Client: What is the target, and how does the starting design sit on it?

Consultant: The target is a MarR-type helix-turn-helix domain-containing protein from Alphaproteobacteria, and the design is a 64-residue minibinder. Every structure and change in binding here is computed from modelled interfaces rather than measured.

Client: These are the sequences.

Target: MIEKQPPVSVSRWELLDDNGRDHSFRALVYDLLSVGIRMQEVRDRLAKIIGVTGPQYAILMTVAHMQDNECGAGVHAVAKRMHVSGPFVTAQVNLLVKANLVAKNPNPADGRGVSLRLTGLGAAQLAAIEPEIQKANNAFFGPLSAEDFRILGELAAQLEQSSELAVKTVGD

Starting binder: SEELERAREEYEKAKREYQRHKEAVEANDDDDDDETDILLVKLGLAEEAYKRAAIKLYLAEYRQ

A model of the two together, with the target as the first chain:
């Protein structure tokens, strides 16, 4: 009986094990996915503290980081950063506006667009849970030295960029 | 295994809920912006649950 081997994940020999198998490569992919799932679980729990959904929490944080950038926090830019549709962001933002956590302002650079900002209440709610955010992130990244964290950040930025190319390479 | 079977069940449930919400959005009359917003939020939540369940199923299968 001939034992069939699964396909090898990558042709670059330097990313393979010494025996030509891709065990380490597959373990890395597995661990990245597992970490991603657990990051979402942490964010969902933080979101619950302030009475919003996980996606709404992600929007609040994204707006907080983008609102003072040169490009601002337009719906399209937020949707692109979050890898979600513009209509989804608009719908979530409309509910956040009704909750007085986010404000829409006209975006002069985009005639049909809006620029998103946190309201005073939105900013205050995020500030109020800062200790919980810090406790969770300190635990999550606790094993990493400052050097490890810096290297991971550089690698993550590279993968964030190259992942877009990988998606396009496979097509729809 | 029990873990794998639970992951499959959660995946199928999340897939059905995602499809149900997708159909609700597609059937919606565009005259009511508030209803459209609520339906889109529900669809987005269902989509995230479906994607998460798919990843969890993949991880459970990998452990076999």
């Amino acid at each position: 009986m001939i034992e069939k081997q699964p396909p090898v994940s990558v042709s670059r020999w330097e990313l393979l094990d010494d025996n030509g198998r891709d065990h380490s490569f597959r373990a890395l992919v597995y661990d990245l996915l597992s970490v991603g799932i657990r990051m979402q679980e942490v964010r969902d729990r933080l979101a619950k503290i302030i009475g919003v959904t996980g996606p709404q929490y992600a929007i609040l944080m994204t707006v907080a980081h983008m609102q003072d950038n040169e490009c601002g926090a337009g719906v399209h830019a937020v949707a692109k950063r979050m890898h979600v549709s513009g209509p989804f962001v608009t719908a979530q933002v409309n509910l956040l506006v009704k909750a007085n956590l986010v404000a829409k302002n006209p975006n002069p650079a985009d005639g049909r667009g809006v620029s998103l900002r946190l309201t005073g209440l939105g900013a205050a709610q995020l500030a109020a849970i800062e200790p919980e955010i810090q406790k969770a992130n300190n635990a999550f990244f606790g094993p990493l030295s400052a050097e490890d964290f810096r290297i991971l950040g550089e690698l993550a930025a590279q993968l964030e960029q190259s992942s877009e190319l990988a998606v396009k390479t496979v097509g729809d | 295994s029990e873990e794998l079977e639970r992951a499959r069940e959660e995946y199928e449930k999340a897939k059905r809920e995602y499809q149900r919400h997708k159909e609700a959005v597609e059937a919606n009359d565009d005259d009511d912006d508030d209803e459209t917003d609520i339906l889109l939020v529900k669809l987005g939540l269902a989509e995230e649950a479906y994607k998460r369940a798919a990843i969890k199923l993949y991880l459970a299968e990998y452990r076999q």

Which parts meet?

Consultant: The binder's second helix spans two patches. At one, its D37, L40 and V41 gather around the target's A91, and its D34 forms a salt bridge with the target's K98. At the other, its R52, I55, K56, Y58, L59 and Y62 line the target helix carrying Y30, L33 and I37. Between them, binder L45 touches target T53 and P55.

Client: The first candidate combines L40->F, R52->H and Y58->H. What do those residues touch, and how does it fare?

Consultant: L40 rests on the target's A91 and Y58 on its L33. R52 lies against the target's I37, hydrogen-bonds to its Q40 and pairs with its D44. The candidate ranks lower than the start. F40 shifts to target P87, H52 keeps only I37, and H58 has no stable partner. Any of these changes could contribute.

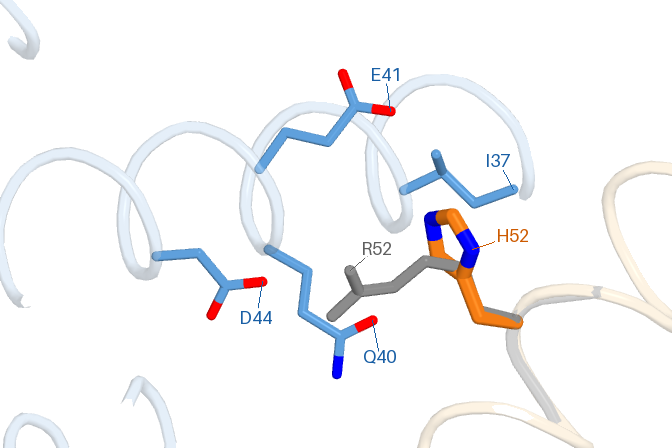
R52->H near target I37, Q40, E41 and D44, with the old side chain gray, the new one orange and target residues blue. Each close-up shows one of several predicted models, with close polar atoms joined by dashes; the text follows the consensus of the predictions, so the two can differ.

Client: What about R52->G alone?

Consultant: This removes the side chain reaching the target's I37, Q40 and D44, and predicted affinity decreases. Glycine only grazes I37. Losing arginine's reach and charge probably matters, and glycine also tends to destabilize helices.

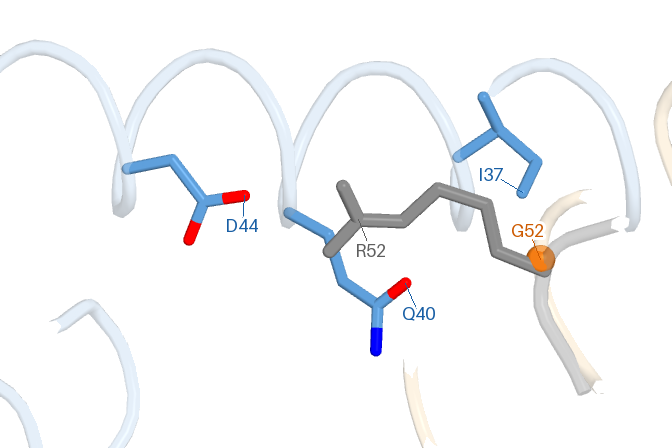
R52->G beside target I37, Q40 and D44.

Client: And D30->S?

Consultant: The binder's D30 sits in a loop with no lasting target contact. The ranking is essentially unchanged, so the start remains the running best. Serine finds no partner either, which likely explains the indifference.

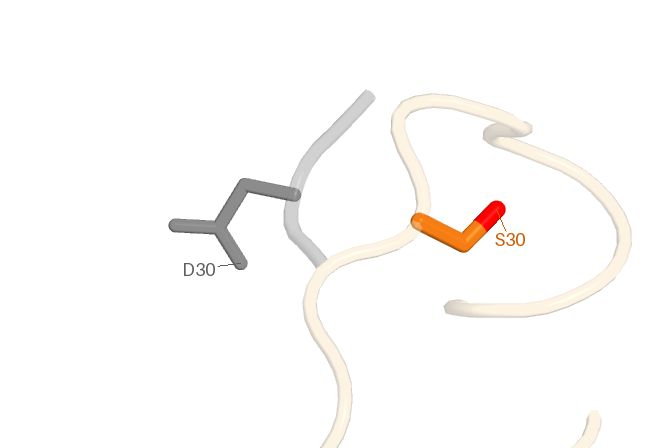
D30->S, with the old binder overlaid on the new pose and no target residue near enough to draw.

Client: How do L40->K, Y62->Q and R63->M do together?

Consultant: L40 touches the target's A91 and Y62 its Y30, while R63 has no regular partner. The set is predicted to weaken binding. K40 and Q62 keep those neighbours and M63 stays free, but binder D37 slips off A91. Polar replacements may cover these surfaces less well, though no edit is isolated.

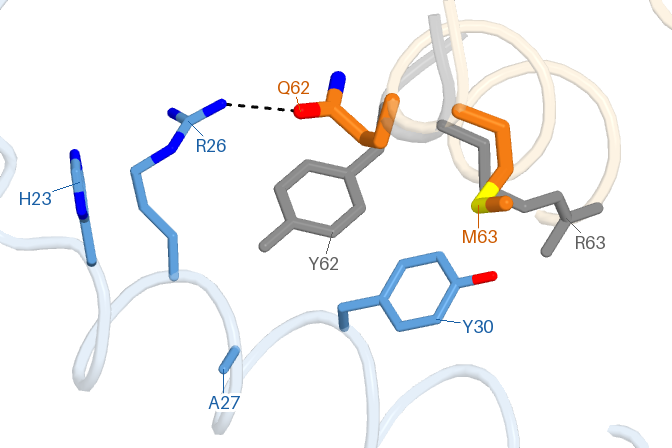
Y62->Q and R63->M near target H23, R26, A27 and Y30.

Client: What happens with L59->A?

Consultant: L59 nestles among the target's Y30, L33 and S34. The candidate ranks lower, and no reliable binding pose emerges. Alanine is probably too short to fill the space between them.

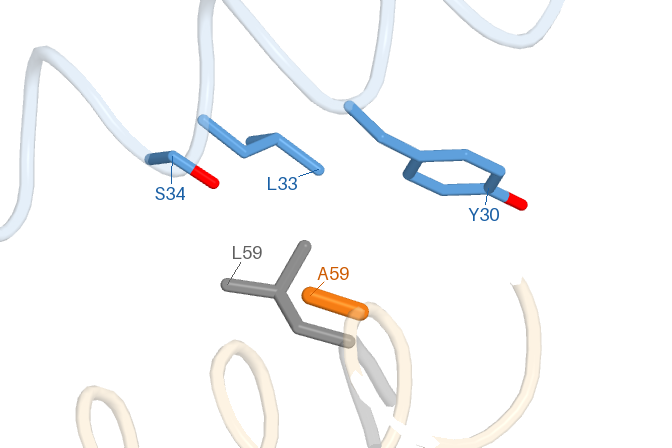
L59->A with target Y30, L33 and S34.

Client: Next come E48->L, K56->L and Y62->R.

Consultant: E48 only brushes the target's P55. K56 lies on the target's I37 and forms a salt bridge with its E41, and Y62 leans on its Y30. Predicted affinity increases greatly, making this the running best, with all three edits carried forward.

L48 now packs against target F88, as does binder L45, and L56 stays on I37 without the salt bridge. R62 touches Y30 and target R26, despite sharing R26's positive charge. Meanwhile binder L40 loosens from A91, L45 leaves T53, and R52 loses its hydrogen bond to Q40. Better nonpolar burial around F88 and I37 is a plausible reason, but the credit belongs to the set.

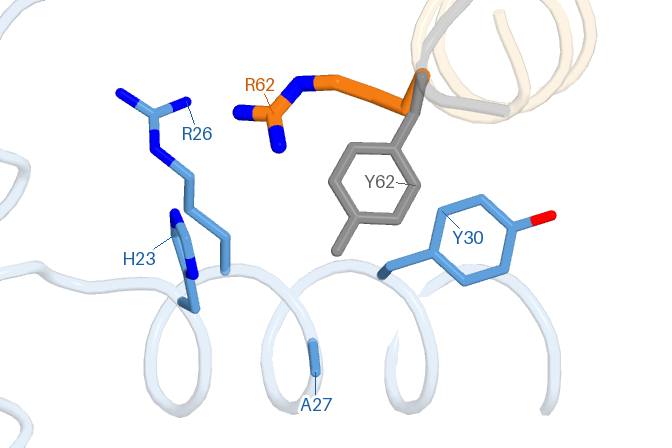
Y62->R near target H23, R26, A27 and Y30.

Client: From there, what if L56->K and R62->Y restore the earlier residues, along with L59->I?

Consultant: In the running best, L56 covers the target's I37, L59 its Y30, L33 and S34, and R62 its R26 and Y30. This candidate ranks far lower. K56 and Y62 keep those partners, but I59 misses Y30. Binder R63 also loses the packing and hydrogen bond it had developed with Y30, and L45 leaves F88. Gains elsewhere, including a salt bridge from binder R52 to target D44, evidently fail to compensate. Poorer coverage of Y30 may contribute, but the reversions cannot be separated from L59->I.

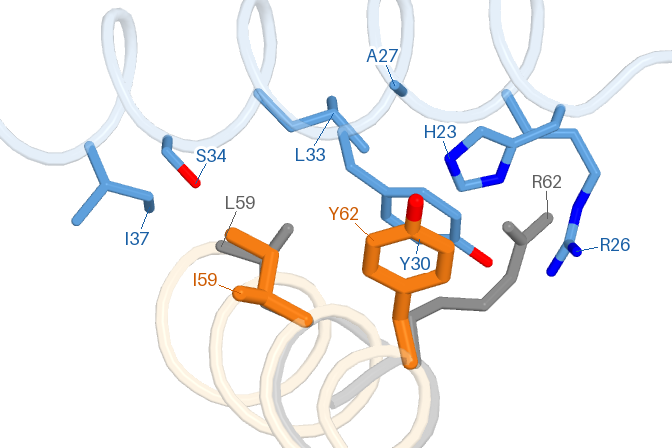
L59->I and R62->Y with target H23, R26, A27, Y30, L33, S34 and I37.

Client: How about I55->K?

Consultant: The binder's I55 sits against the target's I37, and the edit is predicted to weaken binding sharply. Lysine still reaches I37, but binder R63 no longer packs on target Y30. Placing a charge against this hydrophobic surface is probably costly.

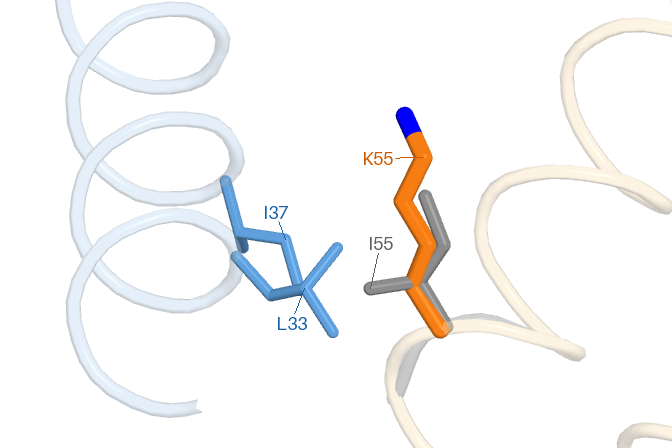
I55->K beside target L33 and I37.

Client: What does D37->E do?

Consultant: The binder's D37 touches the target's A91 and N94 and hydrogen-bonds to N94. Predicted affinity decreases. Glutamate makes the same contacts, so they offer no explanation; its longer, more flexible chain may cost more to hold in place.

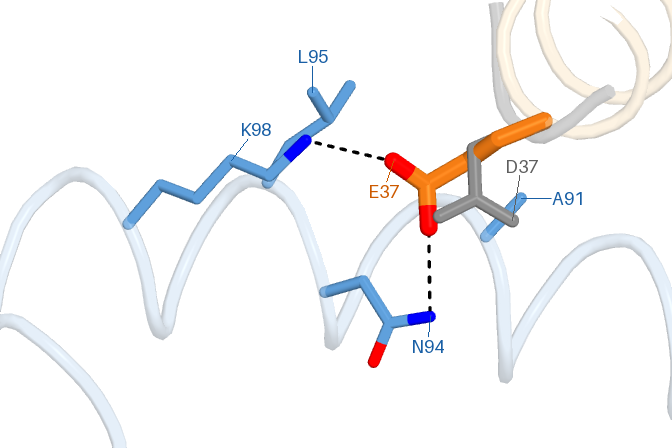
D37->E near target A91, N94, L95 and K98.

Client: And Y58->F?

Consultant: Y58 lays its ring against the target's L33. The candidate ranks lower than the running best. Phenylalanine keeps that contact, and binder L40 even regains target A91, so the contacts leave the drop unexplained. The hydroxyl may suit a partly exposed position.

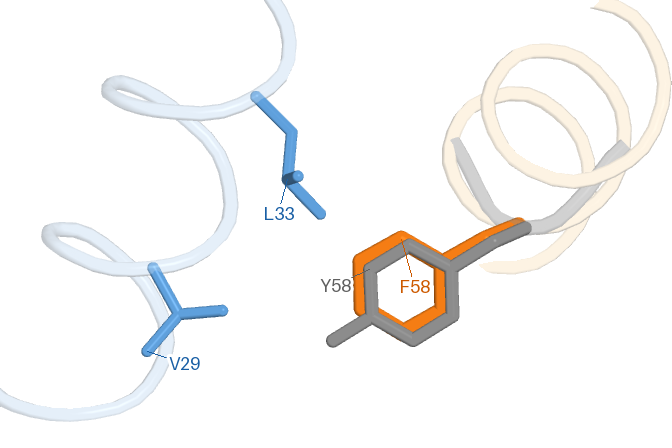
Y58->F beside target V29 and L33.

Client: What about I55->Y?

Consultant: This again replaces the isoleucine on the target's I37. It ranks much lower, and the model finds no trustworthy pose. Tyrosine may be too bulky here. Together with the lysine result, that suggests the spot prefers a compact hydrophobic side chain.

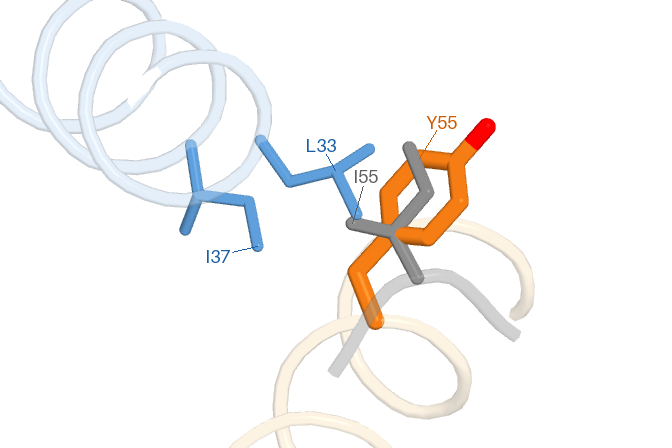
I55->Y with target L33 and I37.

Client: Take L40->A, Y58->W and L59->I together.

Consultant: L40 just skims the target's P87, F88 and A91, Y58 touches its L33, and L59 meets its Y30, L33 and S34. Predicted affinity decreases steeply, and the pose is too uncertain for contacts to be read. A larger ring beside a differently branched residue might crowd L33. Both candidates containing L59->I fall far, but neither isolates it.

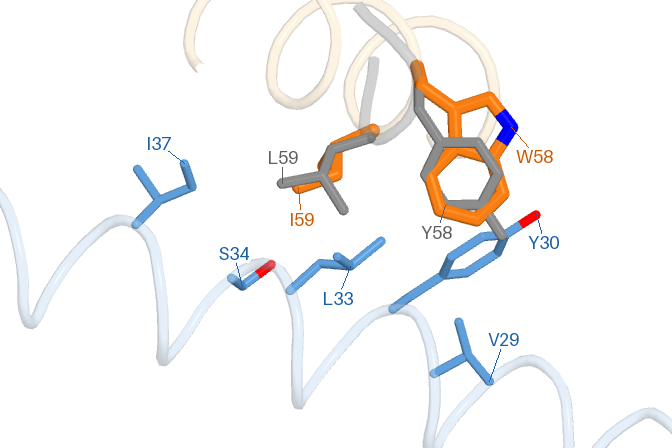
L59->I and Y58->W near target V29, Y30, L33, S34 and I37.

Client: What of L48->Y, I55->R and Y58->E?

Consultant: These residues cover the target's F88, I37 and L33 respectively. The combination is predicted to weaken binding greatly and yields no dependable pose. It puts charges against hydrophobic residues and adds bulk beside F88. I55->R echoes the lysine edit, though any of the three could be responsible.

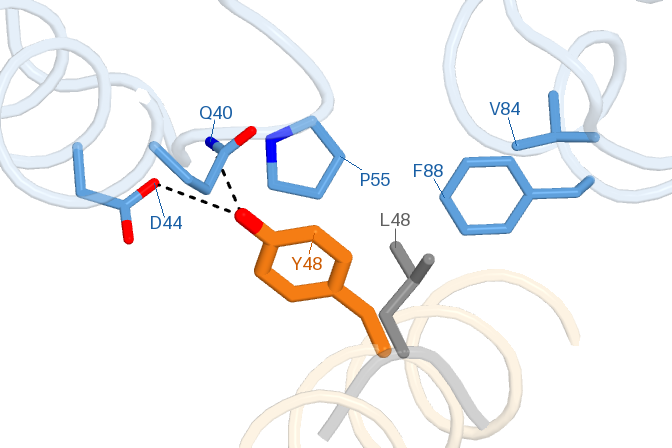
L48->Y near target Q40, D44, P55, V84 and F88.

Client: And V41->F, G44->L and L59->M?

Consultant: V41 fits among the target's A91, Q92 and L95, G44 lightly meets its F88, and L59 lies by its Y30, L33 and S34. The candidate ranks far lower, with no convincing placement on the target. Enlarging positions 41 and 44 may push the helices apart, but methionine's share is unknown.

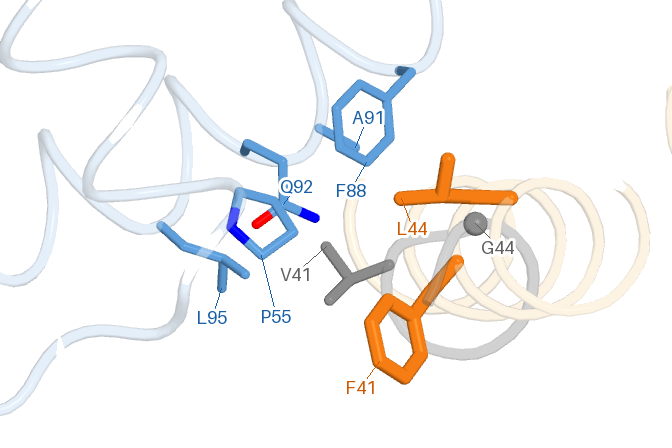
V41->F and G44->L with target P55, F88, A91, Q92 and L95.

Client: What happens with L45->N?

Consultant: L45 packs against the target's P55 and F88. Predicted affinity increases, so N45 is carried forward in the new running best. Asparagine makes only glancing contact with target P55, F88 and Q92, which does not explain the gain. Perhaps, with binder L48 already on F88, a smaller polar residue lets the helix settle more comfortably.

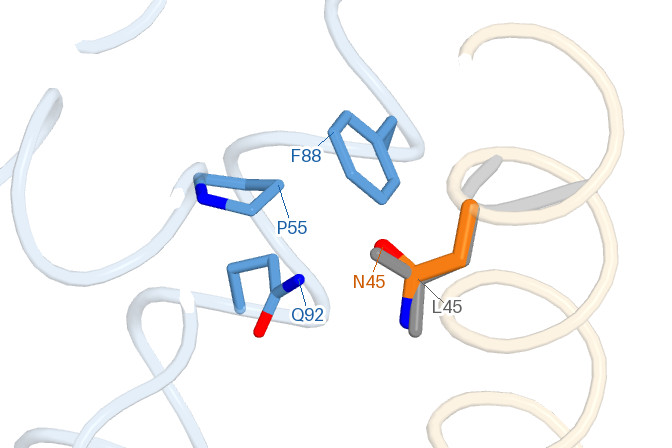
L45->N beside target P55, F88 and Q92.

Client: How does G44->Q fare on that design?

Consultant: The binder's G44 has only a faint contact with the target's F88. The edit is predicted to weaken binding severely, and no credible pose remains. Glycine probably permits a close approach that a long side chain blocks, which also fits the candidate containing G44->L.

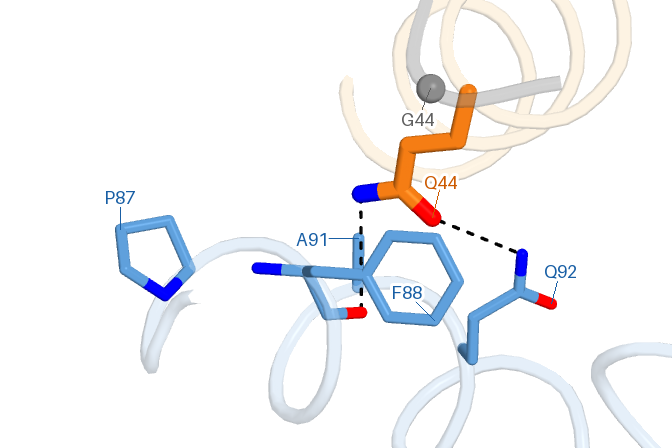
G44->Q near target P87, F88, A91 and Q92.

Client: And L40->I?

Consultant: L40 lies at the fringe of the target's P87, F88 and A91. The candidate ranks about level, and the running best keeps its leucine. Isoleucine sits more firmly on A91, but that apparently adds little at this edge.

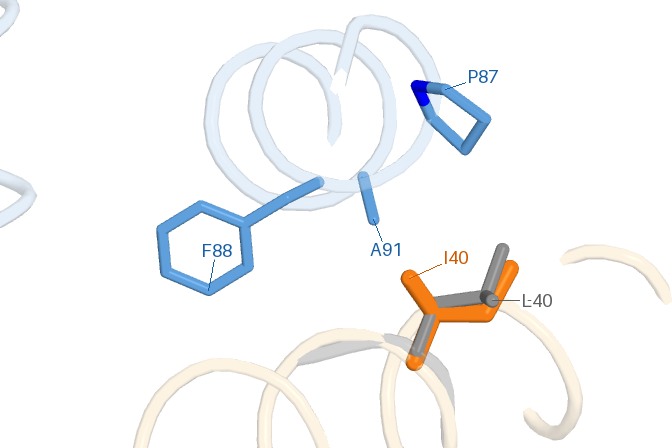
L40->I with target P87, F88 and A91.

Client: Which design is best overall?

Consultant: The one carrying L45->N, E48->L, K56->L and Y62->R. It ranks far higher than the start, and its interface is predicted with confidence.

Final binder: SEELERAREEYEKAKREYQRHKEAVEANDDDDDDETDILLVKLGNAELAYKRAAILLYLAERRQ

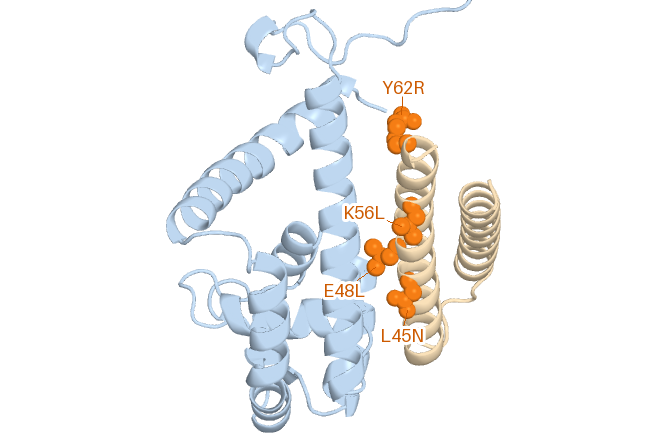
The final complex, with the target pale blue, the binder pale orange and the side chains that differ from the start as orange spheres.

Client: So what does this target want from a binder?

Consultant: The predictions favor a helix with closely fitted hydrophobic side chains along the target's Y30, L33 and I37: isoleucine at binder position 55, tyrosine at 58 and leucine at 59. They favor leucines at 48 and 56, covering target F88 and I37, together with arginine at 62 on Y30, although those are supported only as a group. Binder R63 also packs on Y30 and hydrogen-bonds to it.

Toward the other patch, the favored design keeps V41 among target A91, Q92 and L95, glycine at 44, and asparagine rather than leucine at 45. Its polar contacts include D37 with target N94, D34 with target K98, and R52, which now pairs with target E41. Loop position 30 tolerates serine, and position 40 isoleucine.

The predictions argue against long side chains at 44, charge or a large ring at 55, and trimming 52 or 59. Even lengthening D37 or removing the hydroxyl of Y58 lowers predicted affinity.